Researcher: The target is a response regulatory domain-containing protein.

Target sequence: MQVLLVEDQPQLAQRMAQGLSEAGFTVEVAANGMAALRFVESTEYDLVILDVMLPGLNAWKLQQAIRQKGQTPLLFLTTPGGIEDRLRGLELHEDDYLLKPFEAKALVARVKKVLRRDRGR

Starting binder sequence: PPLPPMTEEEFQRYPERLAEIHNNDGDDASYARVARDLGMSEDDVRDAFTRFRDFLRRLRRAR

In silico complex, binder last:
Amino acid sequence: MQVLLVEDQPQLAQRMAQGLSEAGFTVEVAANGMAALRFVESTEYDLVILDVMLPGLNAWKLQQAIRQKGQTPLLFLTTPGGIEDRLRGLELHEDDYLLKPFEAKALVARVKKVLRRDRGR
Amino acid sequence: PPLPPMTEEEFQRYPERLAEIHNNDGDDASYARVARDLGMSEDDVRDAFTRFRDFLRRLRRAR
Repeated sequence: MQVLLVEDQPQLAQRMAQGLSEAGFTVEVAANGMAALRFVESTEYDLVILDVMLPGLNAWKLQQAIRQKGQTPLLFLTTPGGIEDRLRGLELHEDDYLLKPFEAKALVARVKKVLRRDRGR
Repeated sequence: PPLPPMTEEEFQRYPERLAEIHNNDGDDASYARVARDLGMSEDDVRDAFTRFRDFLRRLRRAR
């Protein structure tokens, strides 16, 4: 299972990637929106995890790039204010976002839940 | 009578603890932990979380 983690805070990205790797996921980290777009264009991931608070990131644009290639699920990392500011207008399930702060084990559990939902269509 | 909508000020009072409930899919253990930590009854925490979820749904919608 190949996961793209889009997160610019190195310590947070490391903790998240470690937790996901221990759960058996292969994790690639994109530290900015341009890197994330390039990775999505060149690689098919099973899940994209996106911190919407990244500067210069447009969550709509990244979602559109992913949807052009398939139906890879997105999991958003945000705050309640970030829902209004960055995710307004996206049709999101309650399971499609985590609210900061969160523990790595909650992230891993949500990733597994999202992948089970996607696979069990 | 229906519960009033959560205001932004109410939302900011408990943000991490209500987020914890969301992040754990509303499991019974998270309600109990949050109730204990805030000194509230579990029923009051469940009511607050219901209003929190409704608030988040309103923030997501665009027309």

Modeller: All structures and effects on binding here are computed predictions, not laboratory measurements.

Researcher: What does H22W+R53T+R61Y do in the first round?

Modeller: It scores below the starting sequence, with no reliable binding mode. In binder helix 1, H22 lay against target Y97 and L99 and hydrogen-bonded to Y97's backbone, a fit that tryptophan may be too large for. R53 and R61, in helix 3, only grazed the target.

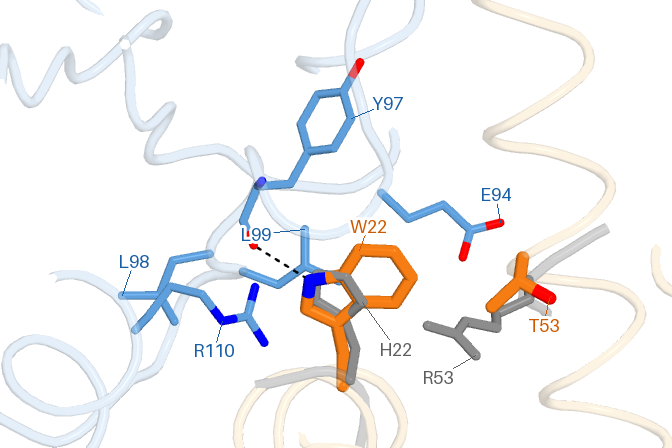
H22W and R53T near target E94, Y97 and L99, with old side chains gray, new ones orange and target residues blue. Only one of the repeated predictions is pictured each time, with dashes for its possible hydrogen bonds; the discussion ignores those that don't recur across predictions.

Researcher: What about A19L+D25K?

Modeller: The pair is predicted to impair binding, and the binder's placement becomes uncertain. A19, in helix 1, touched target L99, while loop residue D25 formed salt bridges with target R110 and K113. Lysine could repel those positive charges, and leucine could crowd L99.

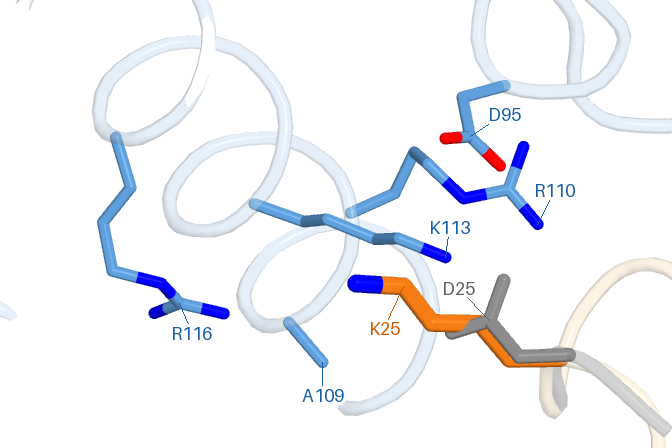
D25K, overlaid on the earlier pose, near target D95, R110 and K113.

Researcher: And E16R+N23D, both in helix 1?

Modeller: Affinity is expected to fall, and no dependable complex emerges. Binder E16 touched target P101, and N23 hydrogen-bonded to the backbone of target L99. Aspartate lacks asparagine's donor group, which may matter, though the charge reversal at 16 could also contribute.

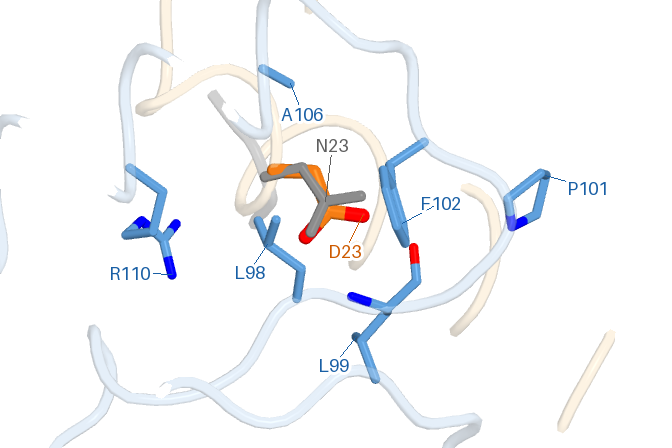
N23D, overlaid on the earlier pose, near target L98, L99 and R110.

Researcher: How does I21A+H22Y fare?

Modeller: It scores below the parent sequence, again without a trustworthy pose. Binder I21 had no lasting target contact, so suspicion falls on tyrosine outgrowing histidine's place beside target Y97. Alanine might also weaken the binder's own fold.

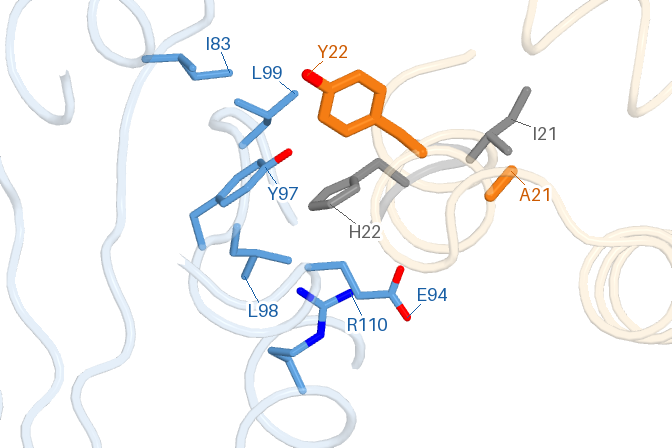
H22Y and I21A with target Y97, L99 and R110.

Researcher: What happens with R57Q+L59M+R60I in helix 3?

Modeller: This is predicted to improve binding and becomes the parent sequence. I60 gives up arginine's side-chain polar bonds but keeps its contacts with target I83, L92 and Y97, a largely hydrophobic patch that plausibly suits isoleucine. Q57 hydrogen-bonds to Y97, while binder R53 takes over the salt bridge to target E94. M59 touches target E84, as leucine did. No single substitution can be credited.

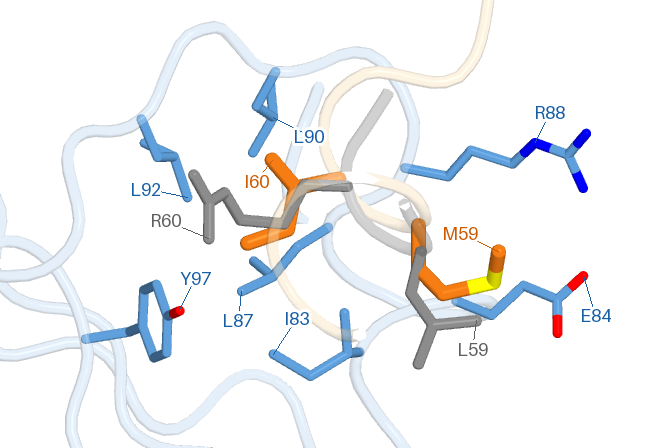
R60I and L59M near target I83, E84, L92 and Y97.

Researcher: Next, R53K+M59L?

Modeller: It scores far below the parent sequence. Binder K53 still pairs with target E94, L59 still touches target E84, and binder L56 regains a contact with target P80. These contacts don't explain the drop.

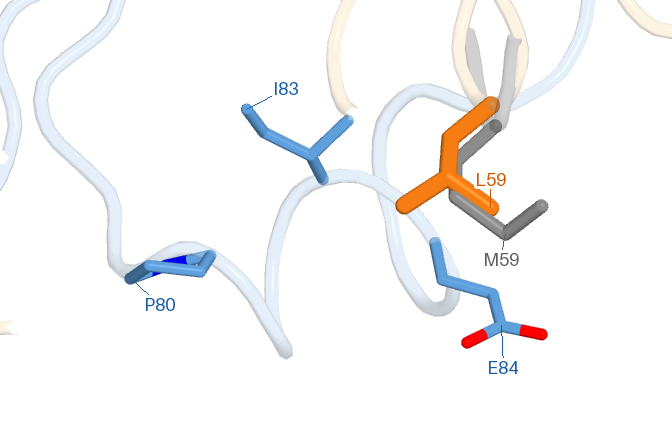
M59L beside target P80, I83 and E84.

Researcher: And P15S+R53K?

Modeller: The pair is expected to enhance affinity, so it is carried forward. S15 touches target P80 as proline did, K53 only brushes target E94, and binder Q57 loses its hydrogen bond. The contacts show no gain, though removing proline may steady helix 1. Since R53K appears in both rounds, M59L looks the likelier cause of the previous drop.

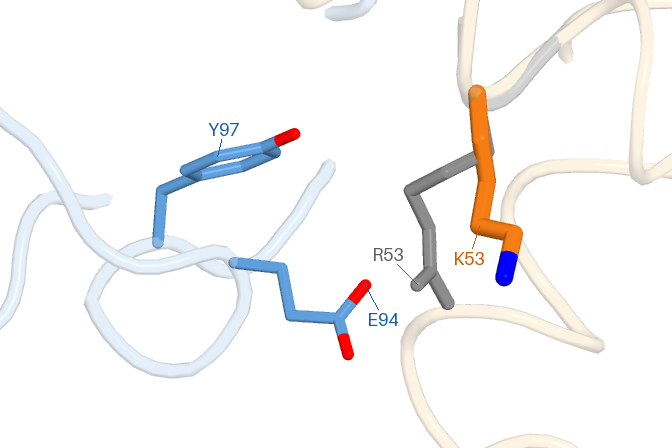
R53K near target E94 and Y97.

Researcher: What does F11Y+L56M do?

Modeller: It scores above the parent sequence and replaces it. In helix 1, Y11 keeps the ring contact with target P80, and its hydroxyl adds a hydrogen bond to that residue's backbone. In helix 3, flexible M56 reaches target L99 as well as I83 and Y97. Binder I60 also gains contact with target L87. Either the new bond or the fuller hydrophobic packing could be responsible.

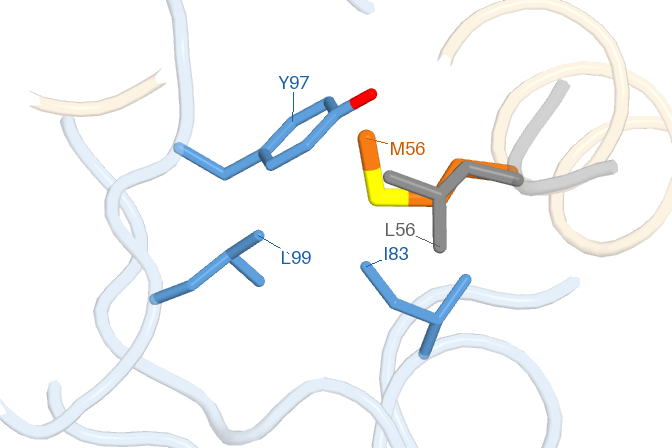
L56M among target I83, Y97 and L99.

Researcher: How about A19F+A62V?

Modeller: This is predicted to impair binding severely, leaving no credible pose. Binder A19 sat against target L99, where a phenyl ring may have no room. A62, in the loop after helix 3, bonded to target R88 through its backbone, which valine could in principle still do.

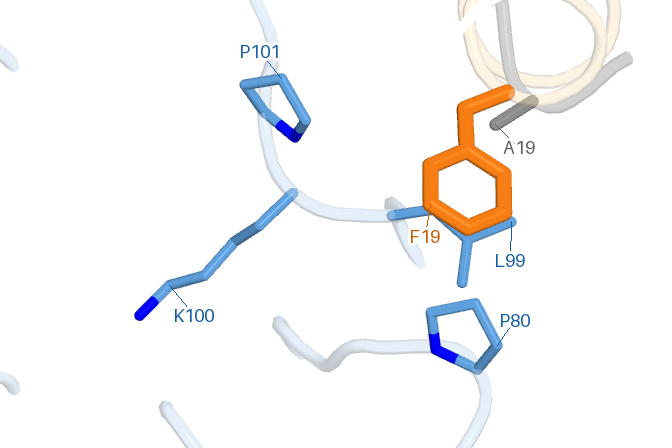
A19F near target P80, L99 and P101.

Researcher: What comes of N23E+M56W?

Modeller: Expected affinity falls sharply, and the model cannot place the binder with confidence. Glutamate, like aspartate, cannot donate a side-chain hydrogen bond to target L99's backbone. Tryptophan may also overfill the space methionine occupied among target I83, Y97 and L99.

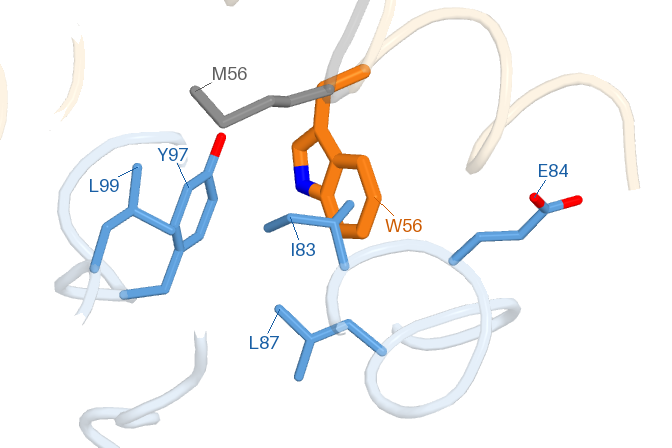
M56W, overlaid on the earlier pose, near target I83, Y97 and L99.

Researcher: And S15G+Q57R?

Modeller: It scores well below the parent sequence. G15 loses target P80, and glycine may loosen helix 1. R57 bridges to target E94, replacing the bond to Y97 that Q57 had regained. The end of helix 3 seems to shift: binder M59 and R61 pick up the target loop at G89 and L90, while I60 loses target I83, L87 and G89.

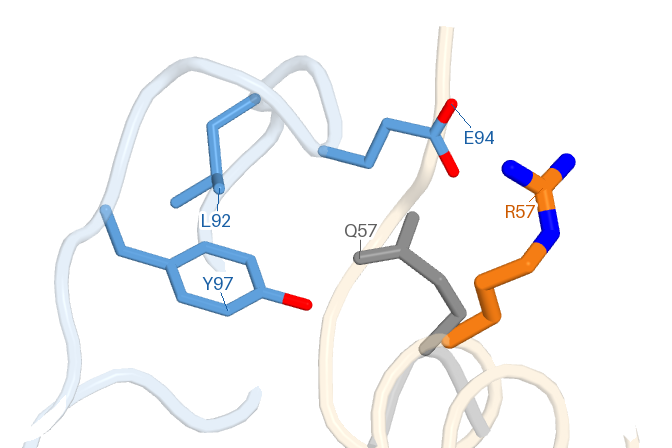
Q57R near target L92, E94 and Y97.

Researcher: What about M56R+I60A?

Modeller: A large loss of affinity is predicted, with no settled binding mode. These two binder positions covered the target's hydrophobic patch. Arginine would bring a charge into it, and alanine is probably too short to span I83, L87, L92 and Y97.

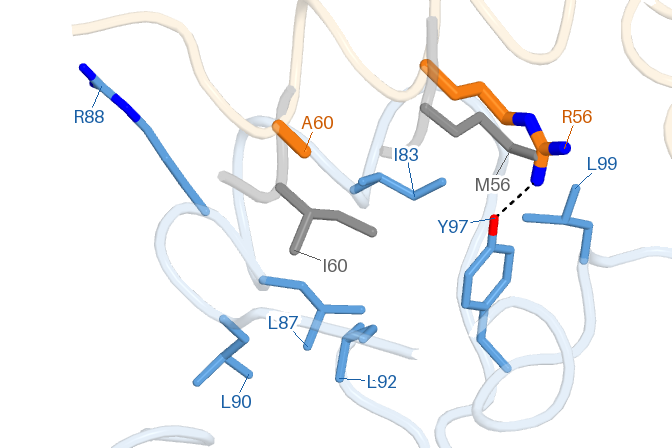
M56R and I60A facing target I83, L87, L92, Y97 and L99.

Researcher: How does Y11F+S15A+I60R do?

Modeller: The combination scores far below the parent sequence. F11 and A15 both touch target P80, but the hydroxyl's hydrogen bond from position 11 is gone. R60 hydrogen-bonds to target Y97 yet loses L92 and the backbone bond to G89. This fits a preference for tyrosine at 11 and isoleucine at 60, without separating their effects.

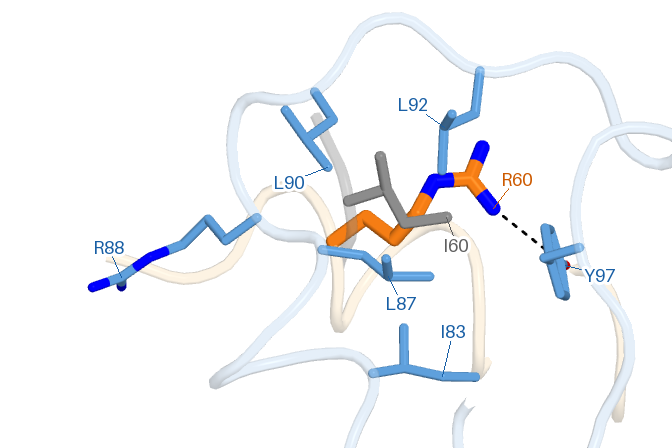
I60R near target I83, L87, L92 and Y97.

Researcher: And H22Q+M56E?

Modeller: They are expected to reduce affinity greatly. Binder Q22 still touches target Y97 but loses histidine's bond to its backbone, and both new residues lose contact with target L99. E56 gains a hydrogen bond to Y97, which may not repay the cost of placing a carboxylate beside hydrophobic I83.

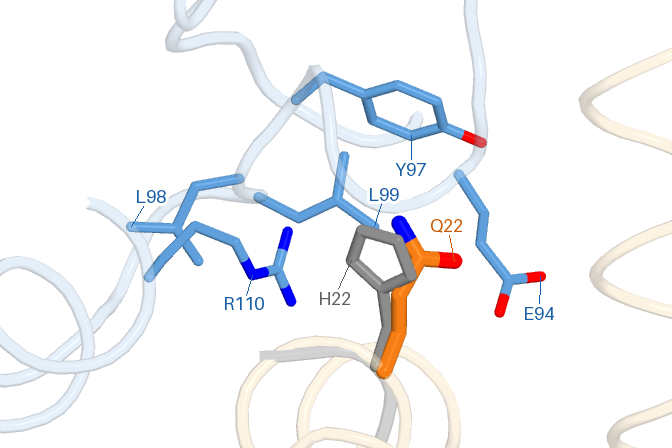
H22Q near target Y97, L99 and R110.

Researcher: What does I60L+A62V do?

Modeller: It scores below the parent sequence. Binder L60 keeps target I83, L87, Y97 and G89 but misses L92, suggesting that side-chain branching matters here. V62 rests against target R88 in place of the backbone hydrogen bond, so either change could be costly.

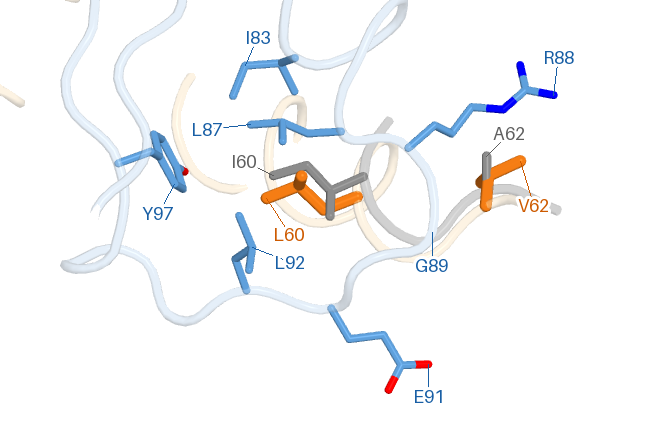
I60L and A62V near target I83, L87, R88 and L92.

Researcher: And A19G+F52L?

Modeller: The pair is predicted to impair binding substantially. G19 hardly reaches target L99, and L52, in helix 3, contacts target P80 instead of L99. A few contacts appear elsewhere, but binder I60 loses target L87 and R63 loses its bond to target R88. Uncovering L99 from two sides is a plausible cause.

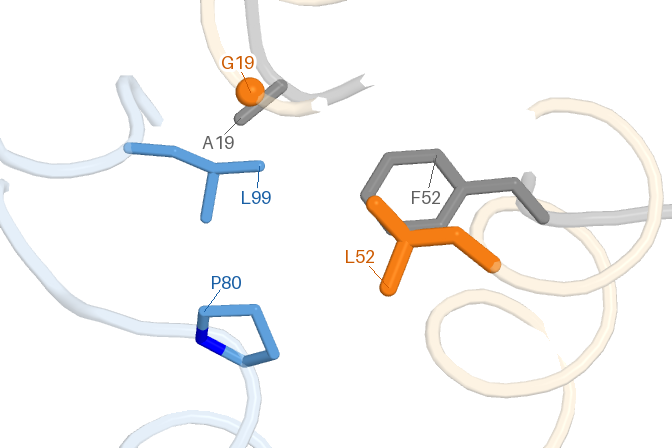
A19G and F52L with target P80 and L99.

Researcher: Which design comes out best overall?

Modeller: The one from round eight, carrying F11Y+P15S+R53K+L56M+R57Q+L59M+R60I. It scores far above the start and has a confidently predicted interface.

Final sequence: PPLPPMTEEEYQRYSERLAEIHNNDGDDASYARVARDLGMSEDDVRDAFTRFKDFMQRMIRAR

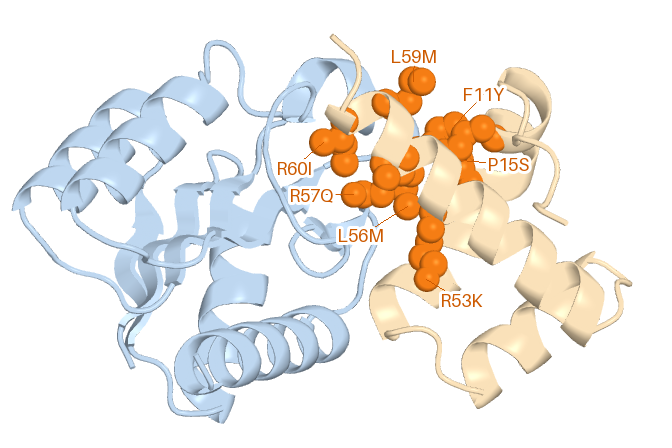
The final complex, with the target pale blue, the binder pale orange and side chains that differ from the start as orange spheres.

Researcher: What does this target want from a binder?

Modeller: Substitutions always came in groups, so individual preferences are inferences. The predictions favor well-fitted hydrophobic cover over target I83, L87, L92, Y97 and L99, supplied by binder M56, I60 and F52, with a small alanine at 19. They also favor hydrogen bonds to the target's backbone: Y11 to P80, H22 to Y97 and N23 to L99. Around the edge, the best design has S15 against target P80, M59 against I83 and E84, Q57 bonded to Y97, and salt bridges from K53 to E94 and from D25 to R110 and K113.

The predictions argue against bulky residues at binder positions 19, 22 and 56, charges at 56 and 60, acids at 23, lysine at 25, and glycine at 15 or 19. Even conservative changes, such as leucine at 59 or 60, deserve caution.